# A nanobody on the helical face of ComFB

The surface covered by this nanobody lay mostly on helices of the competence protein ComFB from Ferrimonas. It offered acidic side chains for salt bridges and hydrogen bonds, along with a nonpolar patch of leucine and isoleucine.

Target sequence: MIADIRNYYEILLDQEVQDRQLHQAYSKEQLADLYCLTLNQLPCRYFRHQVDLSAYASTDELIAMQKNVEQAIERAQGYIEKHPRTD

Starting nanobody: QVQLVESGGGLVQPGGSLRLSCAASGRSVSSFSSFKMAWFRQAPGQGLEAVATISGVNGGTYYADSVKGRFTISRDNSKNTLYLQMNSLRAEDTAVYYCAAKEIVIATFGYWGQGTLVTVSS

Modelled complex:
Amino acid sequence: MIADIRNYYEILLDQEVQDRQLHQAYSKEQLADLYCLTLNQLPCRYFRHQVDLSAYASTDELIAMQKNVEQAIERAQGYIEKHPRTD
Amino acid sequence: QVQLVESGGGLVQPGGSLRLSCAASGRSVSSFSSFKMAWFRQAPGQGLEAVATISGVNGGTYYADSVKGRFTISRDNSKNTLYLQMNSLRAEDTAVYYCAAKEIVIATFGYWGQGTLVTVSS
Repeated sequence: MIADIRNYYEILLDQEVQDRQLHQAYSKEQLADLYCLTLNQLPCRYFRHQVDLSAYASTDELIAMQKNVEQAIERAQGYIEKHPRTD
Repeated sequence: QVQLVESGGGLVQPGGSLRLSCAASGRSVSSFSSFKMAWFRQAPGQGLEAVATISGVNGGTYYADSVKGRFTISRDNSKNTLYLQMNSLRAEDTAVYYCAAKEIVIATFGYWGQGTLVTVSS
């Protein structure tokens, strides 16, 4: 691989899962569903190094990305809670 | 740079209530409204526990299971102040309570207050 490339929305989602303590609230399977449902609502924002994102993105862009993640995760949580898996 | 100062701790009987405040100040305090804010606590001899968080951008709130239904986190961005309303207090809520903040880009809470002691005892 020429360079490590990360989607910043995945990083924001990891932070939200931790800050909302969702590892305590959801099974491993539900968390996997949550990630898929949330990320599929979001655009991509790729970068190579995390510090470069703060140099490239305006404060307004960062706030908008955080708002998008919070809205998407809340929609995904609602879906999962209405449609419990029967594994 | 942001400074956080907690207040409102004290001695209270089981079943009682307290309201903690955390005032933010400093050069970067104008960004207060975008910060994620949280309360953490540390009981004697225990590790640090996240109690409640509040999003800066959407105002969403999230609680540890041990405090759900009893504690309410809130913020007043016009006063740069974070609050924790603690109701139906129990002996196990006894701890030093810390206010913490993180910026949007930063993964961890980098700004911390010095703590305020809450003691729940008859």

All structures and outcomes described here were computed, and remain plausible predictions that no measurement has verified. Residues are numbered sequentially along each chain, without an antibody numbering scheme.

At the start, the binder's Lys36 formed salt bridges with target Glu16 and Asp19, and its Lys102 also paired with Asp19. The CDR2 loop made hydrogen bonds to target Arg20, Glu70 and Glu74, while CDR3 covered target Leu62 and Ile63. Each candidate carried one swap in the binder, made on the best design so far.

## Asn58 to Asp

Asn58, in CDR2, lay against target Glu70 and hydrogen-bonded to it. Swapped into the starting design, Asp impaired predicted binding. No reliable pose emerged, but a negative charge beside Glu70 would plausibly be repelled.

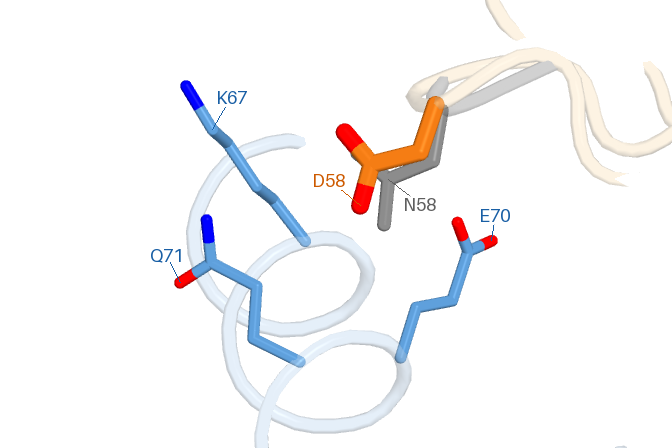
Asn58 to Asp, with the old side chain in gray, the new one in orange, and target Lys67, Glu70 and Gln71 in blue. Throughout, dashed lines are the polar contacts of just the one model drawn; some don't hold up in repeat predictions, and the text doesn't count them.

## Ser55 to Arg

Ser55, also in CDR2, made another hydrogen bond to target Glu70. After the swap to Arg, the binder was predicted to bind more loosely. It could not be placed with confidence. Arginine complements glutamate in charge, but may have been too long for this site.

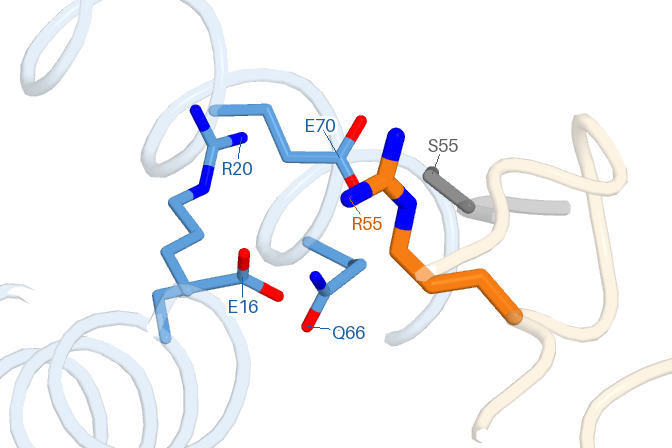
Ser55 to Arg, with target Glu16, Arg20, Gln66 and Glu70.

## Asn58 to Thr

This candidate replaced Asn58, the partner of target Glu70, with threonine. With Thr in place, the binder was predicted to far outbind the starting design, and the swap was carried forward. Thr58 kept the hydrogen bond and packing at Glu70 and also rested against target Lys67. Its branched side chain probably supplied both a hydroxyl for the carboxylate and a methyl group for packing.

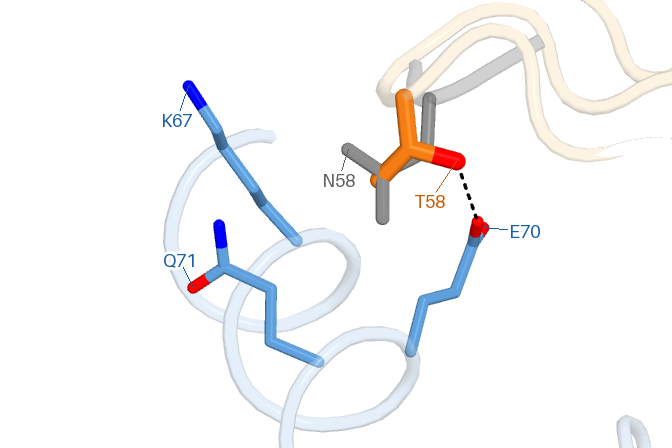
Asn58 to Thr, with target Lys67, Glu70 and Gln71.

## Thr58 to Arg

Thr58, touching target Lys67 and Glu70, was next exchanged for Arg. The computed consequence was weaker binding. Arg58 lay along target Lys67, Glu70 and Gln71 and formed a salt bridge with Glu74, but made no hydrogen bond to Glu70. Binder Tyr62 also lost its bond to Glu74, and binder Ala107 left target Gln15. The new ion pair apparently did not repay these losses.

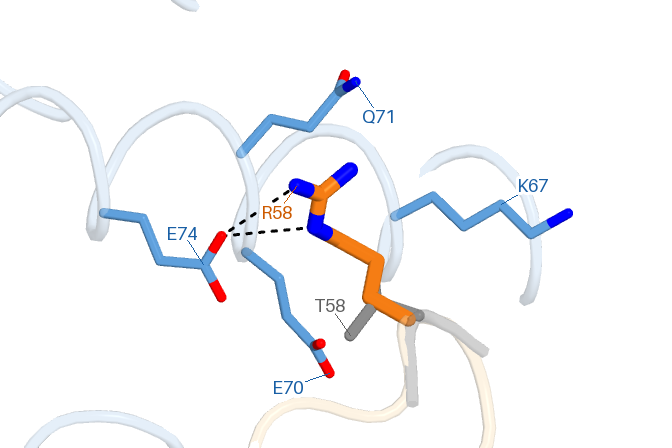
Thr58 to Arg, with target Lys67, Glu70, Gln71 and Glu74.

## Val105 to Ile

Val105, in CDR3, nestled against target Tyr8 and Leu62. Swapped into the best design so far, Ile left predicted binding about the same, and Val stayed. Ile105 touched only Leu62, and binder Ala107 lost contact with target Gln15. The contacts did not explain why these losses were tolerated.

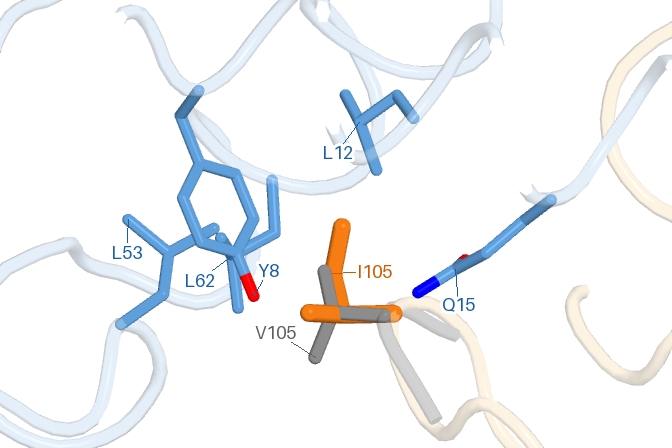
Val105 to Ile, with target Tyr8, Leu12, Gln15, Leu53 and Leu62.

## Val57 to Trp

Val57, in CDR2, sat against target Ile63, Gln66 and Lys67. After the swap to Trp, modelled binding was far weaker. The pose shifted, with Trp57 on target Leu62 and Ile63. Binder Tyr62 lost both hydrogen bonds and binder Ile104 left Ile63, although binder Ala50 and Phe109 gained contact with target Gln21 and Asp19, respectively. The bulky indole probably pushed the nanobody out of register.

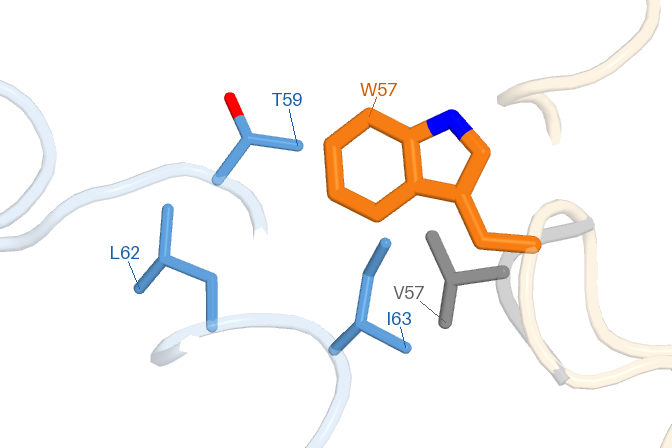
Val57 to Trp, with the old binder laid onto the new pose beside target Thr59, Leu62 and Ile63.

## Thr53 to Asn

Thr53, in CDR2, only grazed target Asp19. With Asn in place, the binder was expected to outbind the best design so far, and the swap was kept. Asn53 hydrogen-bonded to the backbone of Asp19. Its amide reaches farther than a threonine hydroxyl, which likely closed the gap.

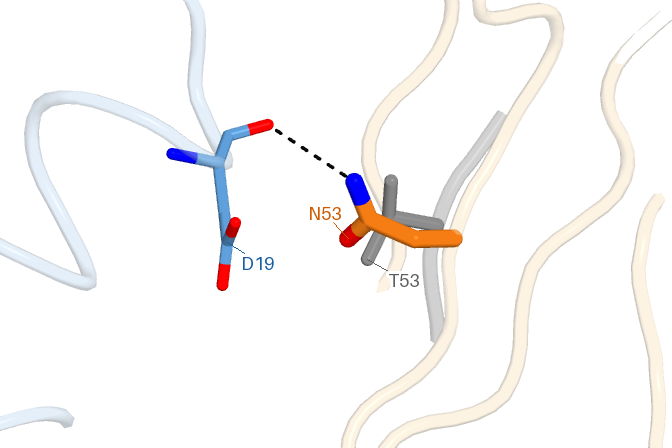
Thr53 to Asn, with target Asp19.

## Val57 to Leu

Val57, now resting on target Ile63 and Gln66, was changed to Leu. Predicted binding held steady, and Val was retained. Leu57 touched both residues and target Lys67 as well. Binder Tyr62 gained contacts with target Gln21, and binder Val105 with target Leu12, while binder Ser34 left Ile63. The modest extra bulk seemed to fit, with gains and losses roughly cancelling.

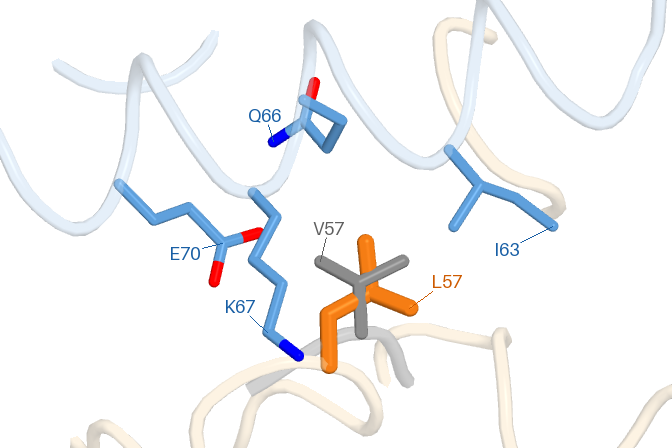
Val57 to Leu, with target Ile63, Gln66, Lys67 and Glu70.

## Ile106 to Lys

Ile106, in CDR3, made only glancing contact with target Gln15. Introduced into the best design so far, Lys boosted predicted binding and was carried forward. Lys106 was just as peripheral, though neighbouring Val105 gained contact with target Leu12. Direct contacts did not explain the gain; lysine may have better suited an exposed position near an acidic surface.

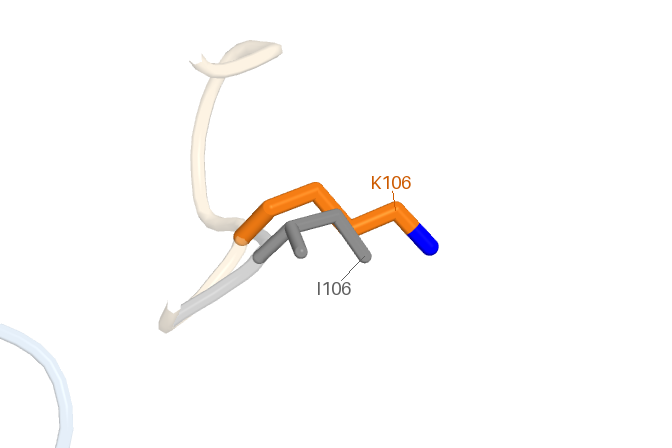
Ile106 to Lys, with no target residue close enough to be drawn.

## Ser34 to Val

Ser34, in CDR1, leaned on target Ile63. After the swap to Val, the binder was predicted to bind much as before, so Ser stayed. Val34 touched the same residue, suggesting that more nonpolar surface added little here.

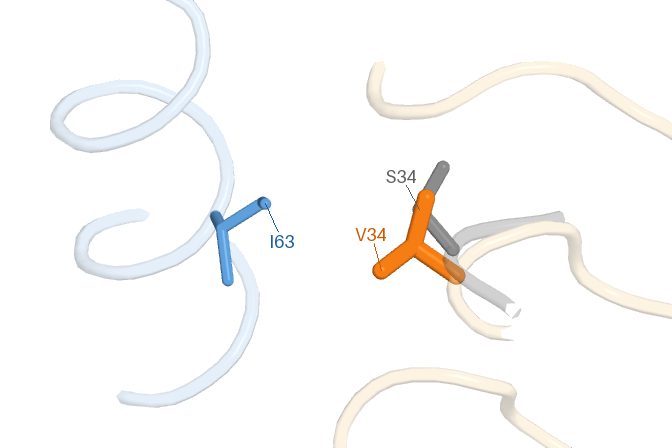
Ser34 to Val, with target Ile63.

## Phe109 to Ile

Phe109, in CDR3, scarcely reached target Asp19. With Ile in place, predicted binding fell far below that of the best design so far. Ile109 had no lasting target contact, and binder Val105 lost its hold on target Tyr8. The aromatic ring may have supported the shape of CDR3, since its own target contact seemed too faint to explain the drop.

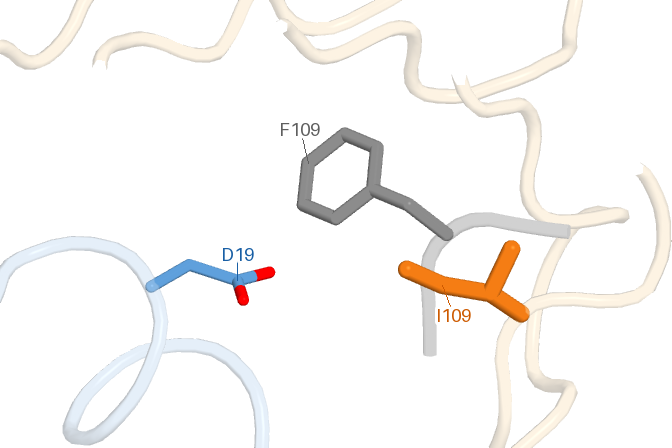
Phe109 to Ile, with target Asp19.

## Ser55 to Tyr

Ser55, still hydrogen-bonded to target Glu70, was replaced by Tyr. The computed result was much weaker binding. No dependable pose was found. Tyrosine retains a hydroxyl but carries it on a large ring, so, as with Arg, crowding was a likely cause.

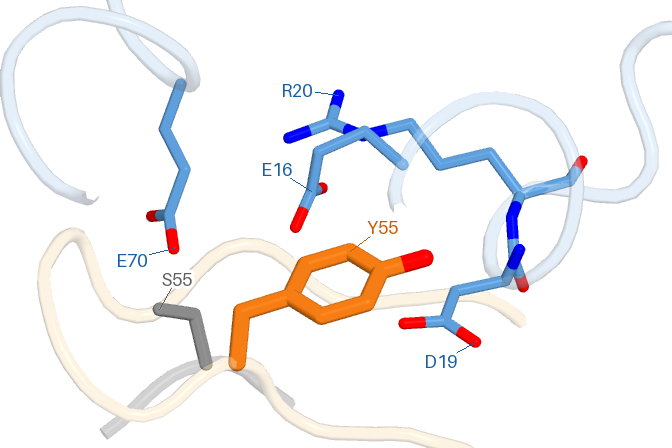
Ser55 to Tyr, with target Glu16, Asp19, Arg20 and Glu70.

## Asn53 to Ser

Asn53 held the backbone of target Asp19 by a hydrogen bond. Swapped into the best design so far, Ser weakened predicted binding. Ser53 made no persistent contact with the target; although polar, it was probably too short to reach.

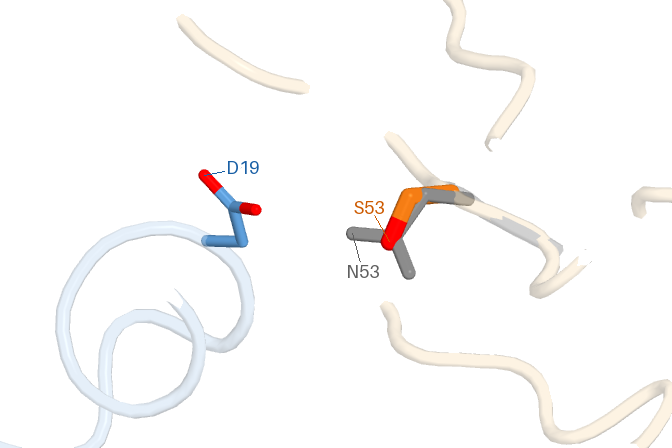
Asn53 to Ser, with target Asp19.

## Asn53 to Phe

The same Asn53, bonded to target Asp19, was exchanged for Phe. After this swap, the binder was expected to bind far more loosely. Phe53 pressed against Asp19 without the hydrogen bond. A large nonpolar ring was presumably a poor neighbour for an acidic residue.

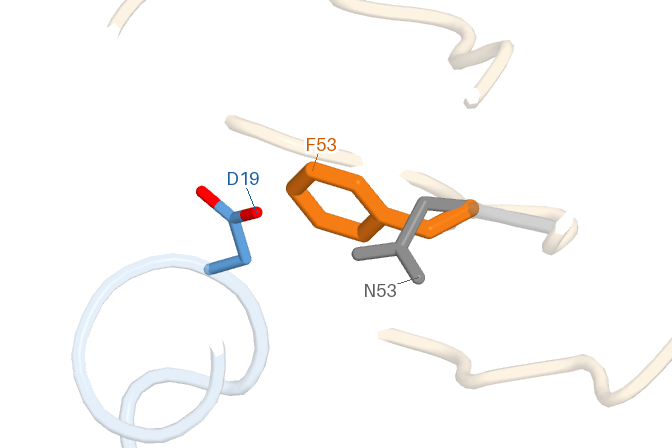
Asn53 to Phe, with target Asp19.

## Tyr62 to Asp

Binder Tyr62, in CDR2, lay against target Arg20 and hydrogen-bonded to both Arg20 and Glu74. With Asp in place, the binder was predicted to underperform the best design so far. Asp62 still touched Arg20 but made neither bond. It was likely too short to span the pair, and its charge was ill suited to Glu74.

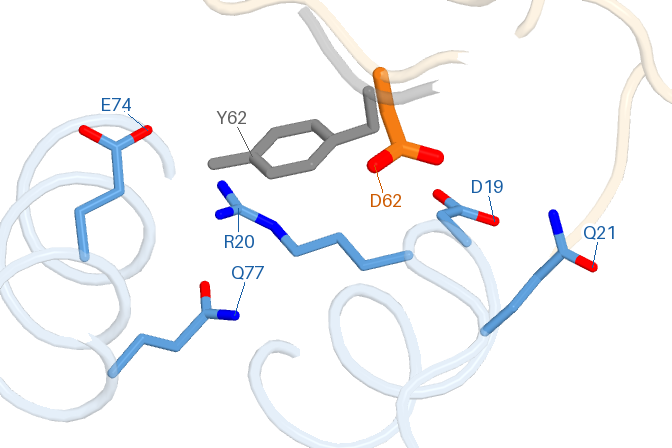
Tyr62 to Asp, with target Asp19, Arg20, Gln21, Glu74 and Gln77.

## Ser34 to His

Ser34, resting on target Ile63, was changed to His. Computed binding held, and Ser again stayed. His34 kept that contact, while binder Tyr62 added a hydrogen bond to the backbone of target Arg20. Together with the Val candidate, this suggested a permissive position.

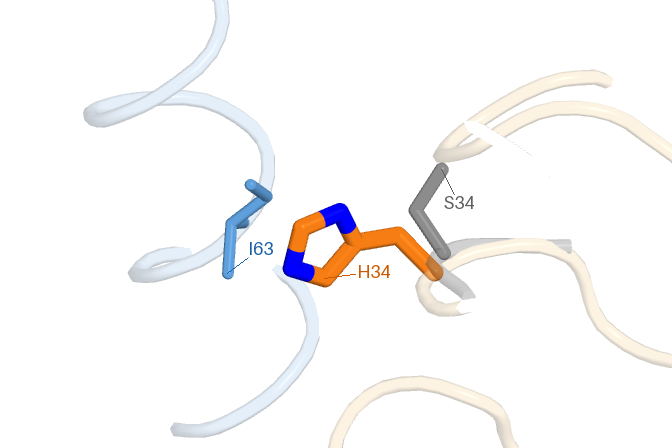
Ser34 to His, with target Ile63.

## Tyr62 to Lys

Binder Tyr62, bridging target Arg20 and Glu74, was replaced by Lys. Made in the best design so far, this swap impaired predicted binding. Lys62 formed a salt bridge with Glu74 but lay against the like-charged Arg20, and binder Val105 lost contact with target Tyr8. Either charge apparently conflicted with one member of the pair, whereas neutral tyrosine could serve both.

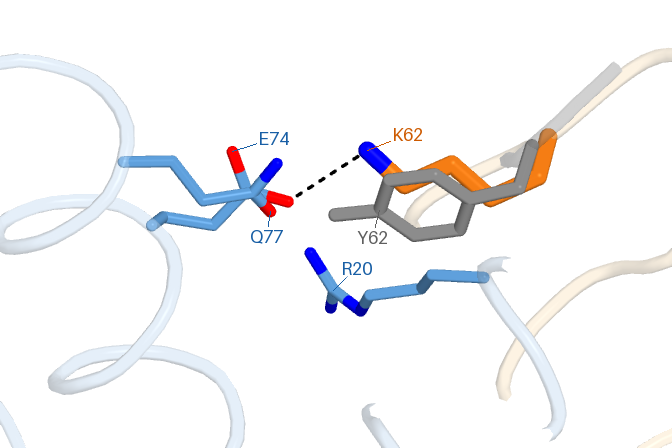
Tyr62 to Lys, with target Arg20, Glu74 and Gln77.

## Phe109 to Lys

Phe109 merely brushed target Asp19. After the swap to Lys, modelled binding was far looser. Lys109 found no steady partner on the target, while binder Ile104 and Val105 lost contact with target Ile63 and Leu12, respectively. As with Ile, losses elsewhere in CDR3 pointed to a supporting role for the ring.

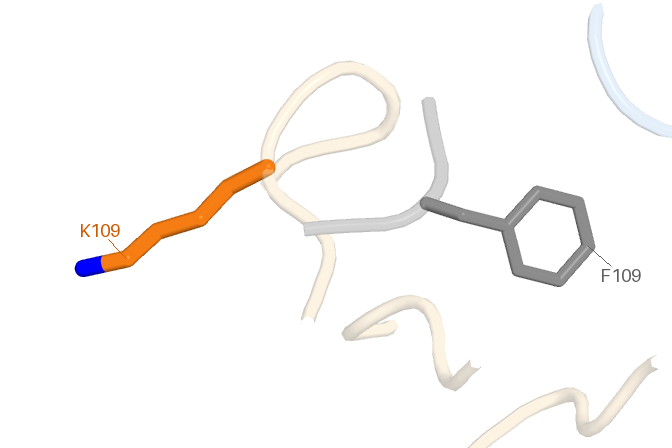
Phe109 to Lys, with the old binder laid onto the new pose and no target residue close enough to be drawn.

## Val105 to Leu

Val105 by now touched target Tyr8, Leu12 and Leu62, and its backbone hydrogen-bonded to target Gln15. With Leu in place, the binder was predicted to bind less well than the best design so far. Leu105 retained only the Leu62 contact. The tolerated Ile had done likewise, but in an earlier design with less to lose there. Branching next to the backbone, shared by Val and Ile, may also have suited the loop.

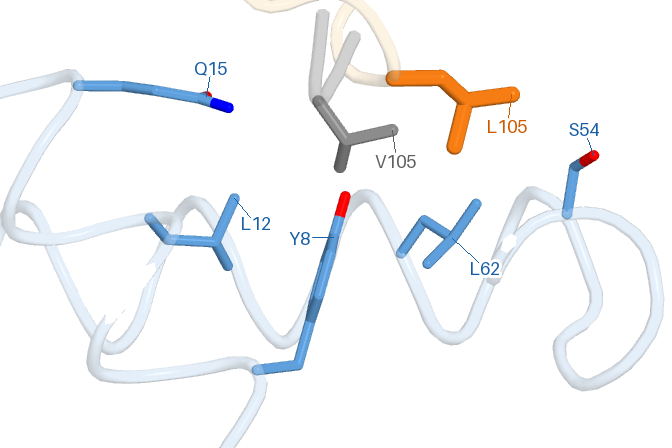
Val105 to Leu, with target Tyr8, Leu12, Gln15, Ser54 and Leu62.

## The resulting design

The best design overall combined Asn58 to Thr, Thr53 to Asn and Ile106 to Lys. It was predicted to bind far better than the start, with moderate confidence in the modelled interface.

Final nanobody: QVQLVESGGGLVQPGGSLRLSCAASGRSVSSFSSFKMAWFRQAPGQGLEAVANISGVTGGTYYADSVKGRFTISRDNSKNTLYLQMNSLRAEDTAVYYCAAKEIVKATFGYWGQGTLVTVSS

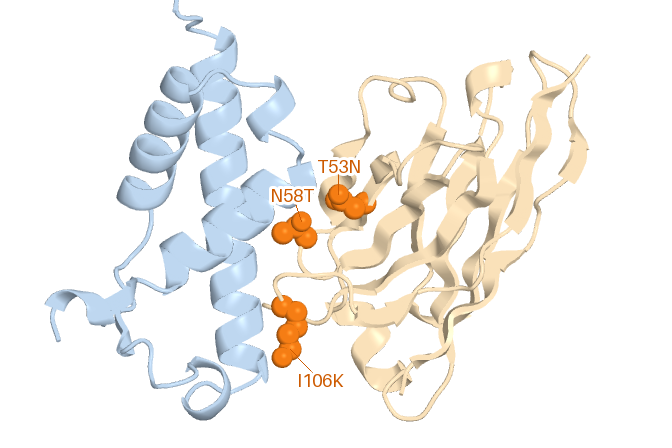
The whole final complex, with the target in pale blue, the binder in pale orange and the side chains that differ from the start as orange spheres.

## What this surface asked of a binder

In CDR2, the predictions favored neutral hydrogen-bonding side chains of suitable length: Ser55 and Thr58 at target Glu70, Asn53 at the backbone of target Asp19, and Tyr62 across target Arg20 and Glu74. Binder Lys36 and Lys102 supplied the salt bridges to the target's Glu16 and Asp19 patch, though neither was varied.

For packing, they favored modest aliphatic groups: Val or Leu at binder position 57, against target Ile63, Gln66 and Lys67, and Val at 105, against target Tyr8, Leu12 and Leu62, with Ile tolerated when tried. Binder Ile104 and Ala107 added packing but went untested. Phe at 109 and Lys at 106 were preferred despite little direct contact, while position 34 accepted Ser, Val or His.

The predictions disfavored large side chains at binder position 55, aromatic bulk at 53 or 57, a residue as short as Ser at 53, Leu at 105 and loss of the ring at 109. They also disfavored charge of either sign at 58 or 62, even where it brought a new salt bridge.